# Shaping a minibinder against a LytTR family regulator

The target is a LytTR family transcriptional regulator from Runella, possibly a single domain of it. Its binding site combines hydrophobic helix surfaces with polar side chains and exposed backbone groups.

Target sequence: MNTQPLLTSFPASSGTHSNNSIIIPNGTRQIVIPMSQLVCMEGSGNYAYIYTSDGRRYLVSKTLKSYADILDKTVFLRVHKSWIINLAFLQDYCEDDRSLRLQGGREIAISRRRIREVCPVLRRVA

Starting binder, 80 residues: DEREEDRQLVRILLYAVENFFKVDNLIKALEKRAKFFRKKYKEFVKKLKKIVEEAKKGKISKKEFVKELKEELEKFLKKL

In silico complex, binder last:
């Protein structure tokens, strides 16, 4: 007798987001990261780390570029080949050091290539 | 464009409000923007300061604070 296999085929949801959240697959479950908690993202090759305001870090199998393409650019700013920041968490900007500090104390370097483009935004927001 | 820059600052505030940032952090952000806009957008600044003062005095709940802020920020964005 045949038992017909139940096929559950989920589209890859890595990198998808609703209006207010990023959804990360975690086995058969999903981790839902609210945008309000998203402090910054760090690129690592074909992966990215998402840093949240509660101090946690999540690894996602999407590149930083793929997130840069879909995140709200009025709020999220790419400041380095390896860093996207949420401007709502920007605490300080040091133009002389080409660095910024986010709420929670993280300091992030701004790439020399990008400083001309991002400096006016950082000055205005900080 | 100066107007687009002002819109960005207000959108960042609205983002914080819509995502229920802690009241103390919202107050700090609002006070910074009130100072920045104090000469350019006097009526908007007056409205922000009133809402902030009501929140500091405990006259309105967190839900009321968020609702009033969201409404004022959205209204102002439409004018920009």

At the start, the binder's first helix reaches from target Arg124 to Met35 and Ser36, resting Ile12 against target Leu87, Ala88 and Val125. The following loop meets target Phe89, and the second helix meets the target's C-terminus.

However plausible, all structures and binding effects here are computed, not measured. Each candidate is compared with the reference, the best design so far.

## The first helix and the following loop

Suppose only improvements are worth keeping: does Glu5 to Asp with Asn19 to Lys qualify? It doesn't; predicted binding goes down. In the reference, binder Glu5 forms a salt bridge with target Arg124, and binder Asn19 hydrogen-bonds through its backbone to target Ser36. The candidate has no reliable pose, and this pair alone cannot show which mutation is responsible.

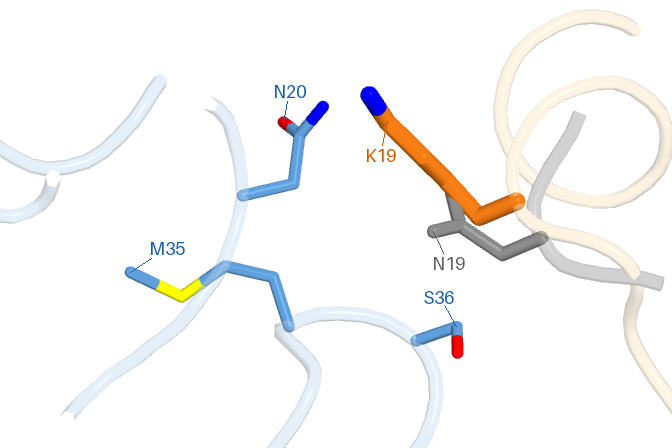
Binder Asn19 to Lys, with the old side chain gray, the new one orange, and target Asn20, Met35 and Ser36 blue. Only one of the repeated predictions is pictured each time, with dashes for its possible hydrogen bonds; some don't hold up in repeat predictions, and the text doesn't count them.

Is binding predicted to improve with Glu5 to Asp alone? Yes, it improves, and this becomes the reference. The shorter acid keeps the packing and salt bridge with target Arg124, perhaps with less flexibility to give up, while binder Asn19 gains contact with target Met35. This points to Lys19 as the previous candidate's liability.

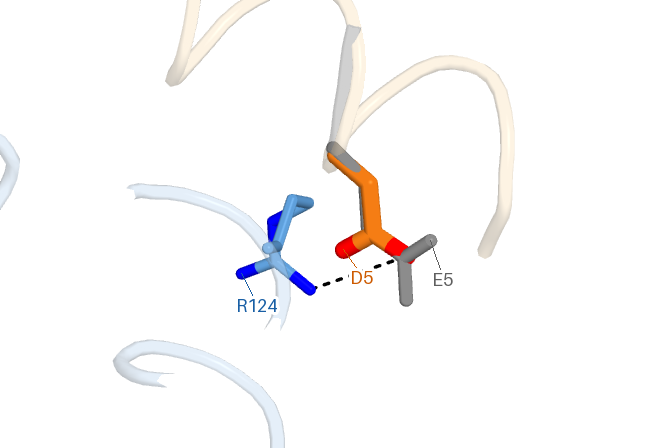
Binder Glu5 to Asp beside target Arg124.

Consider Phe21 to Asn: does modelled binding drop? Yes, it drops. In the binder's loop, Phe21 lies against target Ser36, Ala88 and Phe89, whereas asparagine finds no lasting partner. A small polar amide is probably a poor cover for this largely hydrophobic patch.

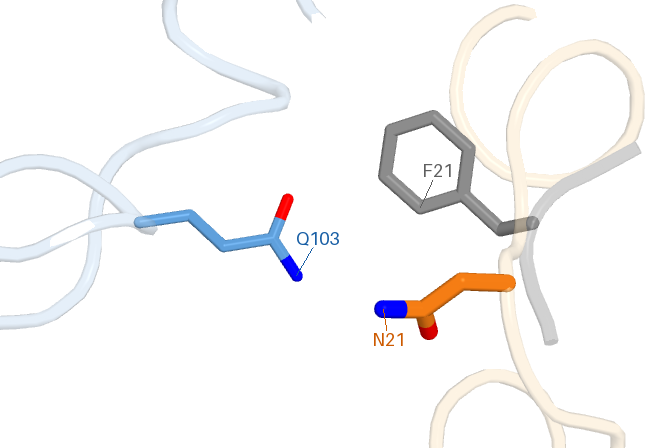
Binder Phe21 to Asn near target Gln103, with the old binder laid onto the new pose.

Does Gln8 to Gly qualify as an improvement? It doesn't; predicted binding falls sharply. Binder Gln8 hydrogen-bonds to both target Arg124 and the backbone of target Thr74. Glycine has no side chain to span them and may also loosen the first helix, and the candidate cannot be placed with confidence.

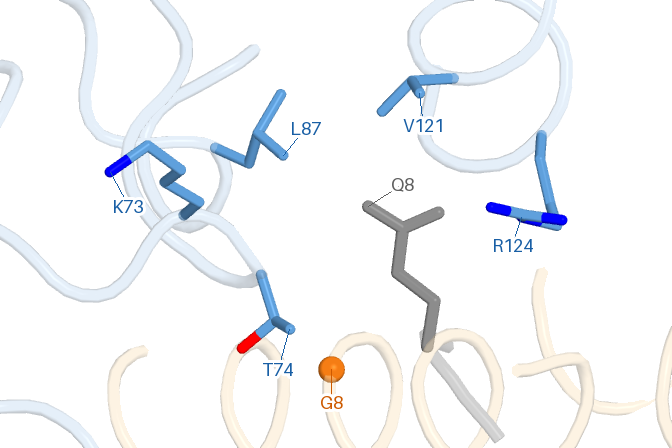
Binder Gln8 to Gly among target Lys73, Thr74, Leu87, Val121 and Arg124.

Is better binding expected from Leu9 to Ala with Asn19 to Asp? No, far worse. Binder Leu9 normally rests on target Arg124 and Val125, and binder Asn19 on target Met35 and Ser36. No dependable pose emerges for the candidate. Lost hydrophobic bulk, the new charge or both could be responsible.

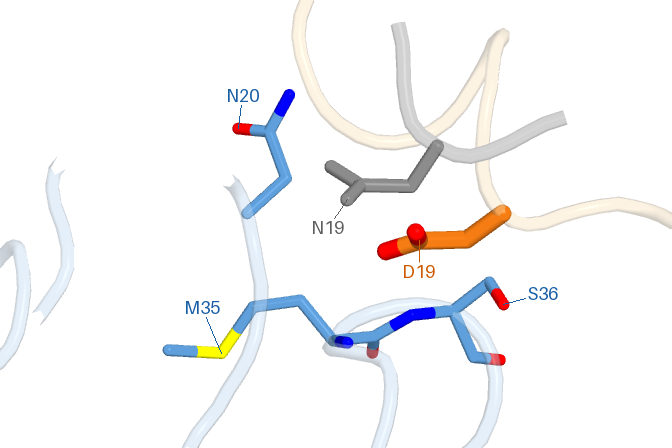
Binder Asn19 to Asp near target Asn20, Met35 and Ser36, with the candidate laid onto the earlier pose.

## Charged side chains on the two helices

Judge Arg33 to Lys: does predicted binding drop? Yes, it declines. From the binder's second helix, either residue hydrogen-bonds to the backbone of target Val125. Elsewhere, however, binder Tyr15 loses its hydrogen bond to target Met35 and its contact with Ala88. Arginine's broad guanidinium group may help position the binder in a way that charge alone does not.

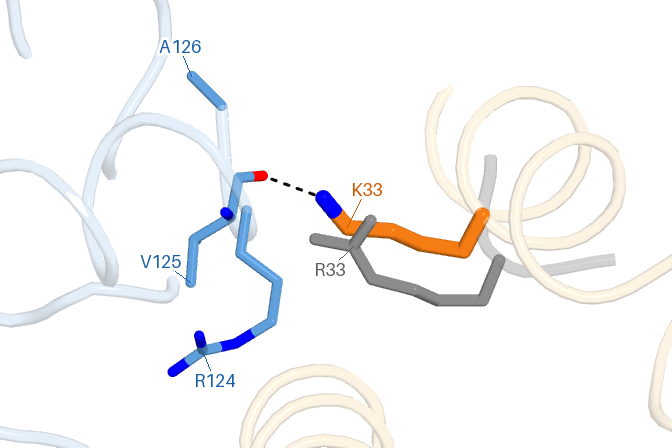
Binder Arg33 to Lys beside target Arg124, Val125 and Ala126.

Does Glu18 to Arg earn a place in the design? It doesn't; computed binding goes down. Binder Glu18 only grazes target Asn20, and arginine makes no persistent contact. Binder Asn25 gains a hydrogen bond to target Gln103, while binder Arg33 loses its bond to target Val125. Local contacts do not explain the cost of this charge reversal.

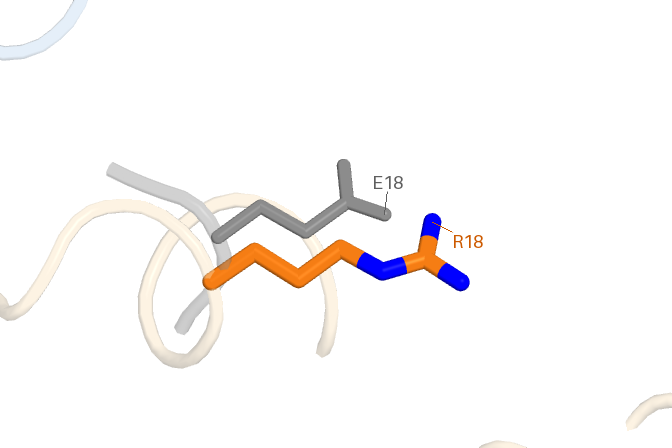
Binder Glu18 to Arg, with no target residue close enough to draw.

Does the modelled binder hold the target better with Arg11 to Tyr? No, much worse. Binder Arg11 lies against target Thr74, but the tyrosine candidate has no trustworthy pose. A broad, rigid ring may fit poorly beside this target loop.

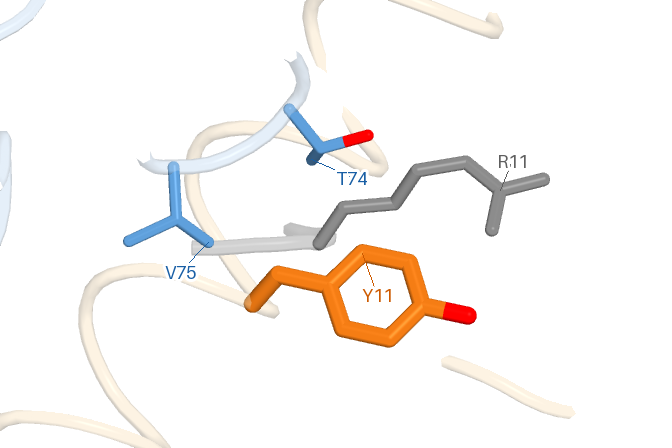
Binder Arg11 to Tyr beside target Thr74 and Val75.

With Arg33 to Ala, is binding expected to drop? Yes, steeply. Alanine cannot supply the side-chain hydrogen bond to the backbone of target Val125, and the binder's placement becomes uncertain. Together with the lysine result, this suggests that the position needs both reach and arginine's particular arrangement of hydrogen-bond donors.

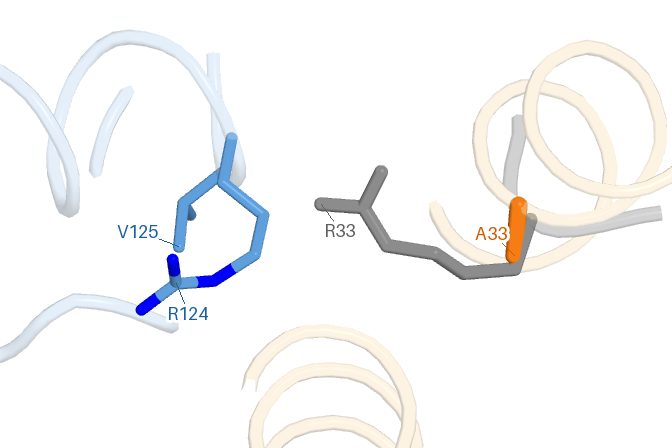
Binder Arg33 to Ala near target Arg124 and Val125.

## The turn out of the first helix

Does Phe21 to Leu qualify as an improvement? It qualifies; predicted binding goes up, making this the reference. Leucine keeps the contacts with target Ala88 and Phe89 and trades Ser36 for Gln103. The pose shifts, bringing binder Ile12 against target Val75 and letting binder Arg11 hydrogen-bond to target Thr74, though some other contacts go. Unlike asparagine, leucine stays hydrophobic, and its shape may let the binder settle better.

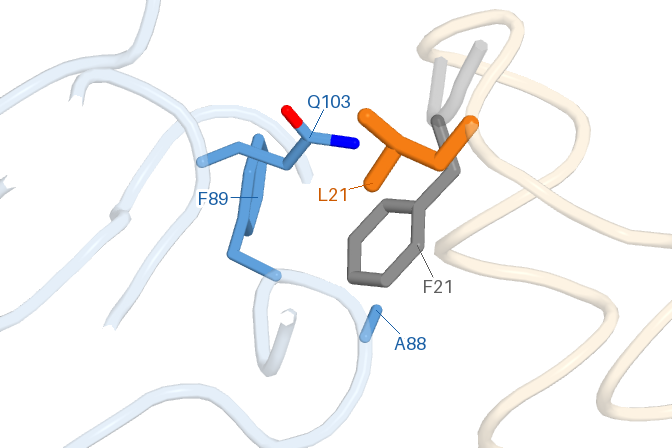
Binder Phe21 to Leu near target Ala88, Phe89 and Gln103, with the old binder laid onto the new pose.

Is predicted binding better with Asn19 to Gly? Yes, far better, and the reference now carries it too. Binder Asn19 touches target Phe89 and bonds to the Ser36 backbone; glycine instead uses its own backbone to bond to target Ser53. In the shifted pose, binder Tyr15 hydrogen-bonds to target Asp72, while binder Phe20 and Leu21 reach target Phe89 and Asp54, respectively. Glycine's small size or backbone freedom probably permits this seating.

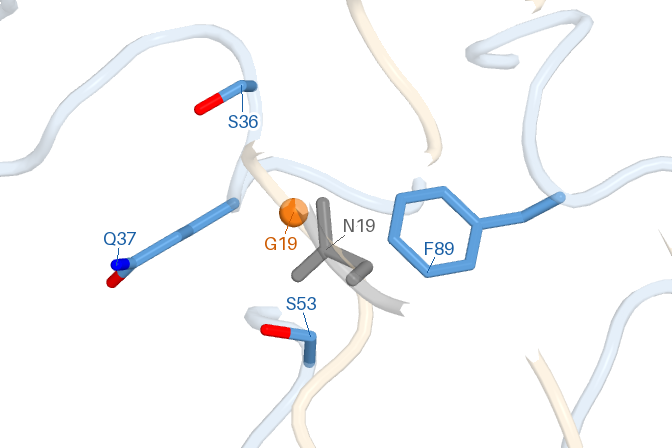
Binder Asn19 to Gly among target Ser36, Gln37, Ser53 and Phe89.

Consider Gly19 to Leu: does computed binding drop? Yes, by a wide margin. The reference pose, with its backbone bond to target Ser53, gives way to an uncertain one. Crowding is a plausible cause, consistent with lysine's poor showing here and glycine's advantage over asparagine.

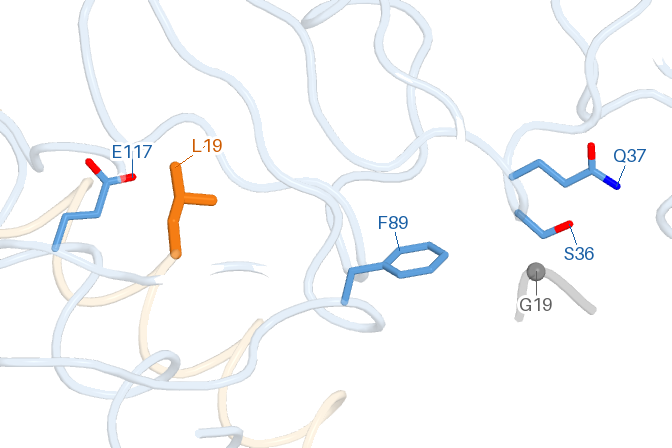
Binder Gly19 to Leu near target Ser36, Gln37, Phe89 and Glu117, with the candidate laid onto the earlier pose.

## Around the interface edges

Does Glu74 to Gln count as a gain? It doesn't; predicted binding is flat, so the reference stays. Neither residue steadily contacts the target from the binder's fourth helix. Binder Lys32 and Arg33 lose hydrogen bonds to the target backbone, at no evident cost.

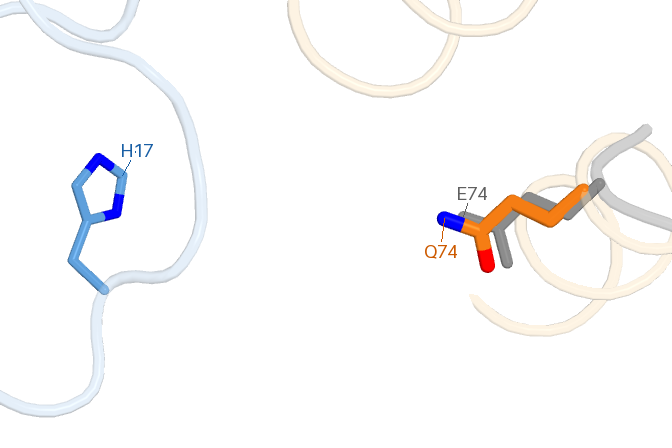
Binder Glu74 to Gln with target His17.

Is binding expected to be better with Phe36 to Leu? No, about the same, and the reference is unchanged. On the binder's second helix, Phe36 leans on target Arg124, which leucine only brushes. That ring contact appears dispensable.

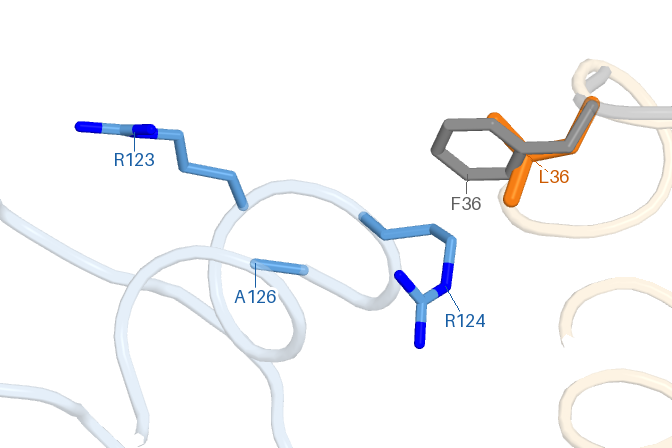
Binder Phe36 to Leu near target Arg123, Arg124 and Ala126.

Judge Arg11 to Ile: does modelled binding drop? No, it holds steady, though the mutation is not kept. Arginine's salt bridge to target Asp72 and hydrogen bond to Thr74 give way to packing against target His17 and Thr74. Binder Tyr15 also reaches target His17 and Ser18, and binder Lys32 pairs with target Asp92. These gains may offset the losses.

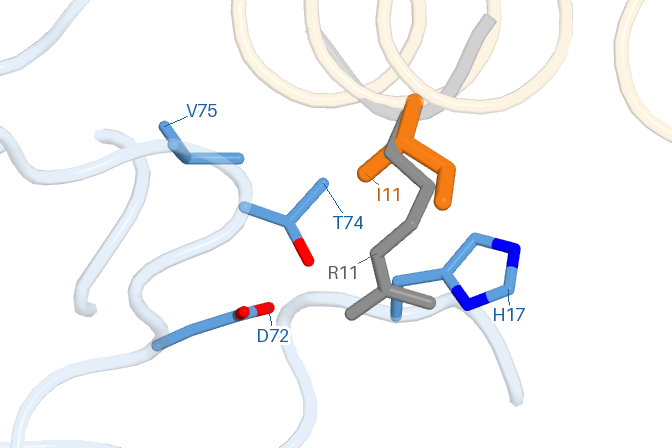
Binder Arg11 to Ile among target His17, Asp72, Thr74 and Val75.

Does Phe20 to Gln with Phe36 to Leu earn a place? It doesn't; predicted binding plunges. Binder position 20 lets go of target Phe89 and Gln103, and position 36 of target Arg124. The pose shifts, breaking the hydrogen bonds to target Asp72 and Ser53. Since Leu36 alone changes little, replacing the Phe20 ring with a polar amide is the likely cause.

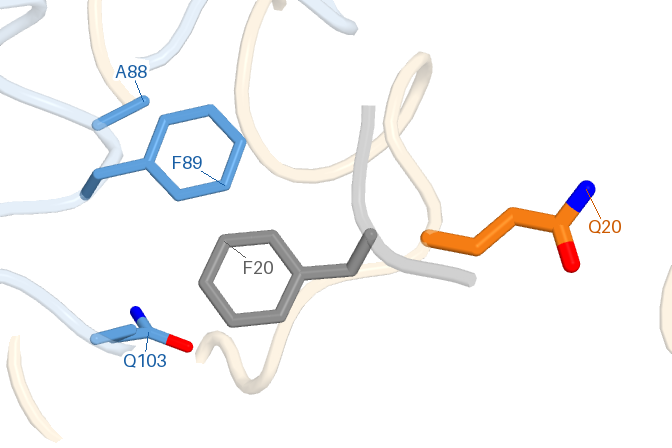
Binder Phe20 to Gln near target Ala88, Phe89 and Gln103.

Is computed binding better with Asp5 to Pro and Leu9 to Phe? No, about the same, and neither is kept. Proline still touches target Arg124 but forfeits the salt bridge, while phenylalanine covers target Arg124 and Val125 as leucine does. The bridge may be dispensable in this pose, or the larger ring may compensate.

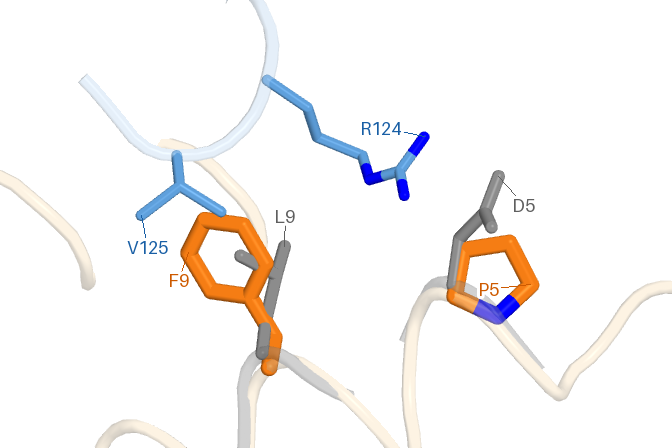
Binder Leu9 to Phe and Asp5 to Pro beside target Arg124 and Val125.

Consider Phe36 to Leu with Ile60 to Lys: does predicted binding drop? No, it climbs, and both mutations join the reference. Binder position 36 moves from target Arg124 to Val125, binder Lys32 gains a salt bridge to target Asp92, and binder Leu9 leaves target Arg124. Because Leu36 alone is neutral, Lys60 seems to contribute, by itself or in combination. The contacts do not explain how, since neither residue at this binder loop position steadily touches the target.

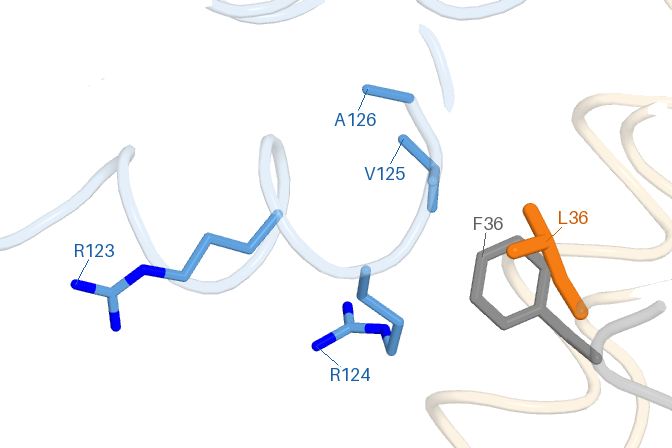
Binder Phe36 to Leu near target Arg123, Arg124, Val125 and Ala126.

## The whole interface

The best design carries Glu5 to Asp, Asn19 to Gly, Phe21 to Leu, Phe36 to Leu and Ile60 to Lys. It has a confidently modelled interface and is predicted to bind far better than the starting binder.

Final sequence: DEREDDRQLVRILLYAVEGFLKVDNLIKALEKRAKLFRKKYKEFVKKLKKIVEEAKKGKKSKKEFVKELKEELEKFLKKL

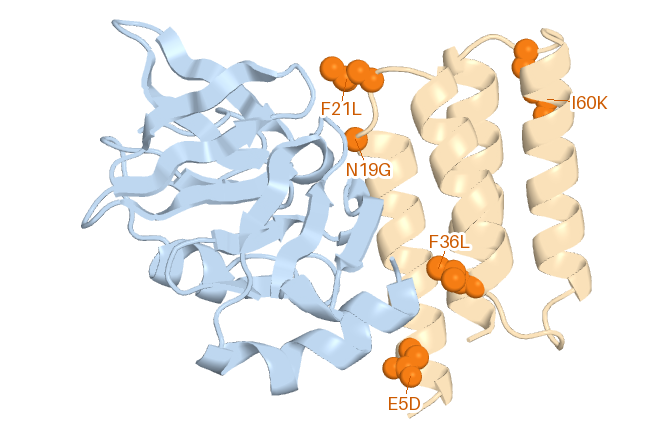
The final complex, with the target pale blue, the binder pale orange and side chains that differ from the start as orange spheres.

Along the binder's first helix, the predictions favor Gln8 as a hydrogen-bonding link between target Thr74 and Arg124. A short acid at position 5 also suits target Arg124, though it appears replaceable. Binder Ile12 covers target Leu87, Ala88 and Val125, and binder Tyr15 lies against target Met35, Val75 and Phe76 while bonding to Asp72. Both look central, but neither is tested by mutation.

At the turn, the predictions favor glycine at 19 next to target Ser53, an aromatic ring at 20 against target Phe89, and leucine at 21, which ends up beside target Ser53 and Asp54. On the second helix they favor Arg33, which bonds to the backbone of target Leu87, Ala88, Leu90 and Val125, accompanied by binder Lys32 at target Asp92 and binder Leu36 at target Val125.

The modelled results argue against stripping the side chain from binder position 8 or 33, substituting lysine for Arg33, adding bulk at 19, and placing polar amides at 20 or 21. They also disfavor arginine at 18 and tyrosine at 11, although isoleucine at 11 is tolerated in a later reference.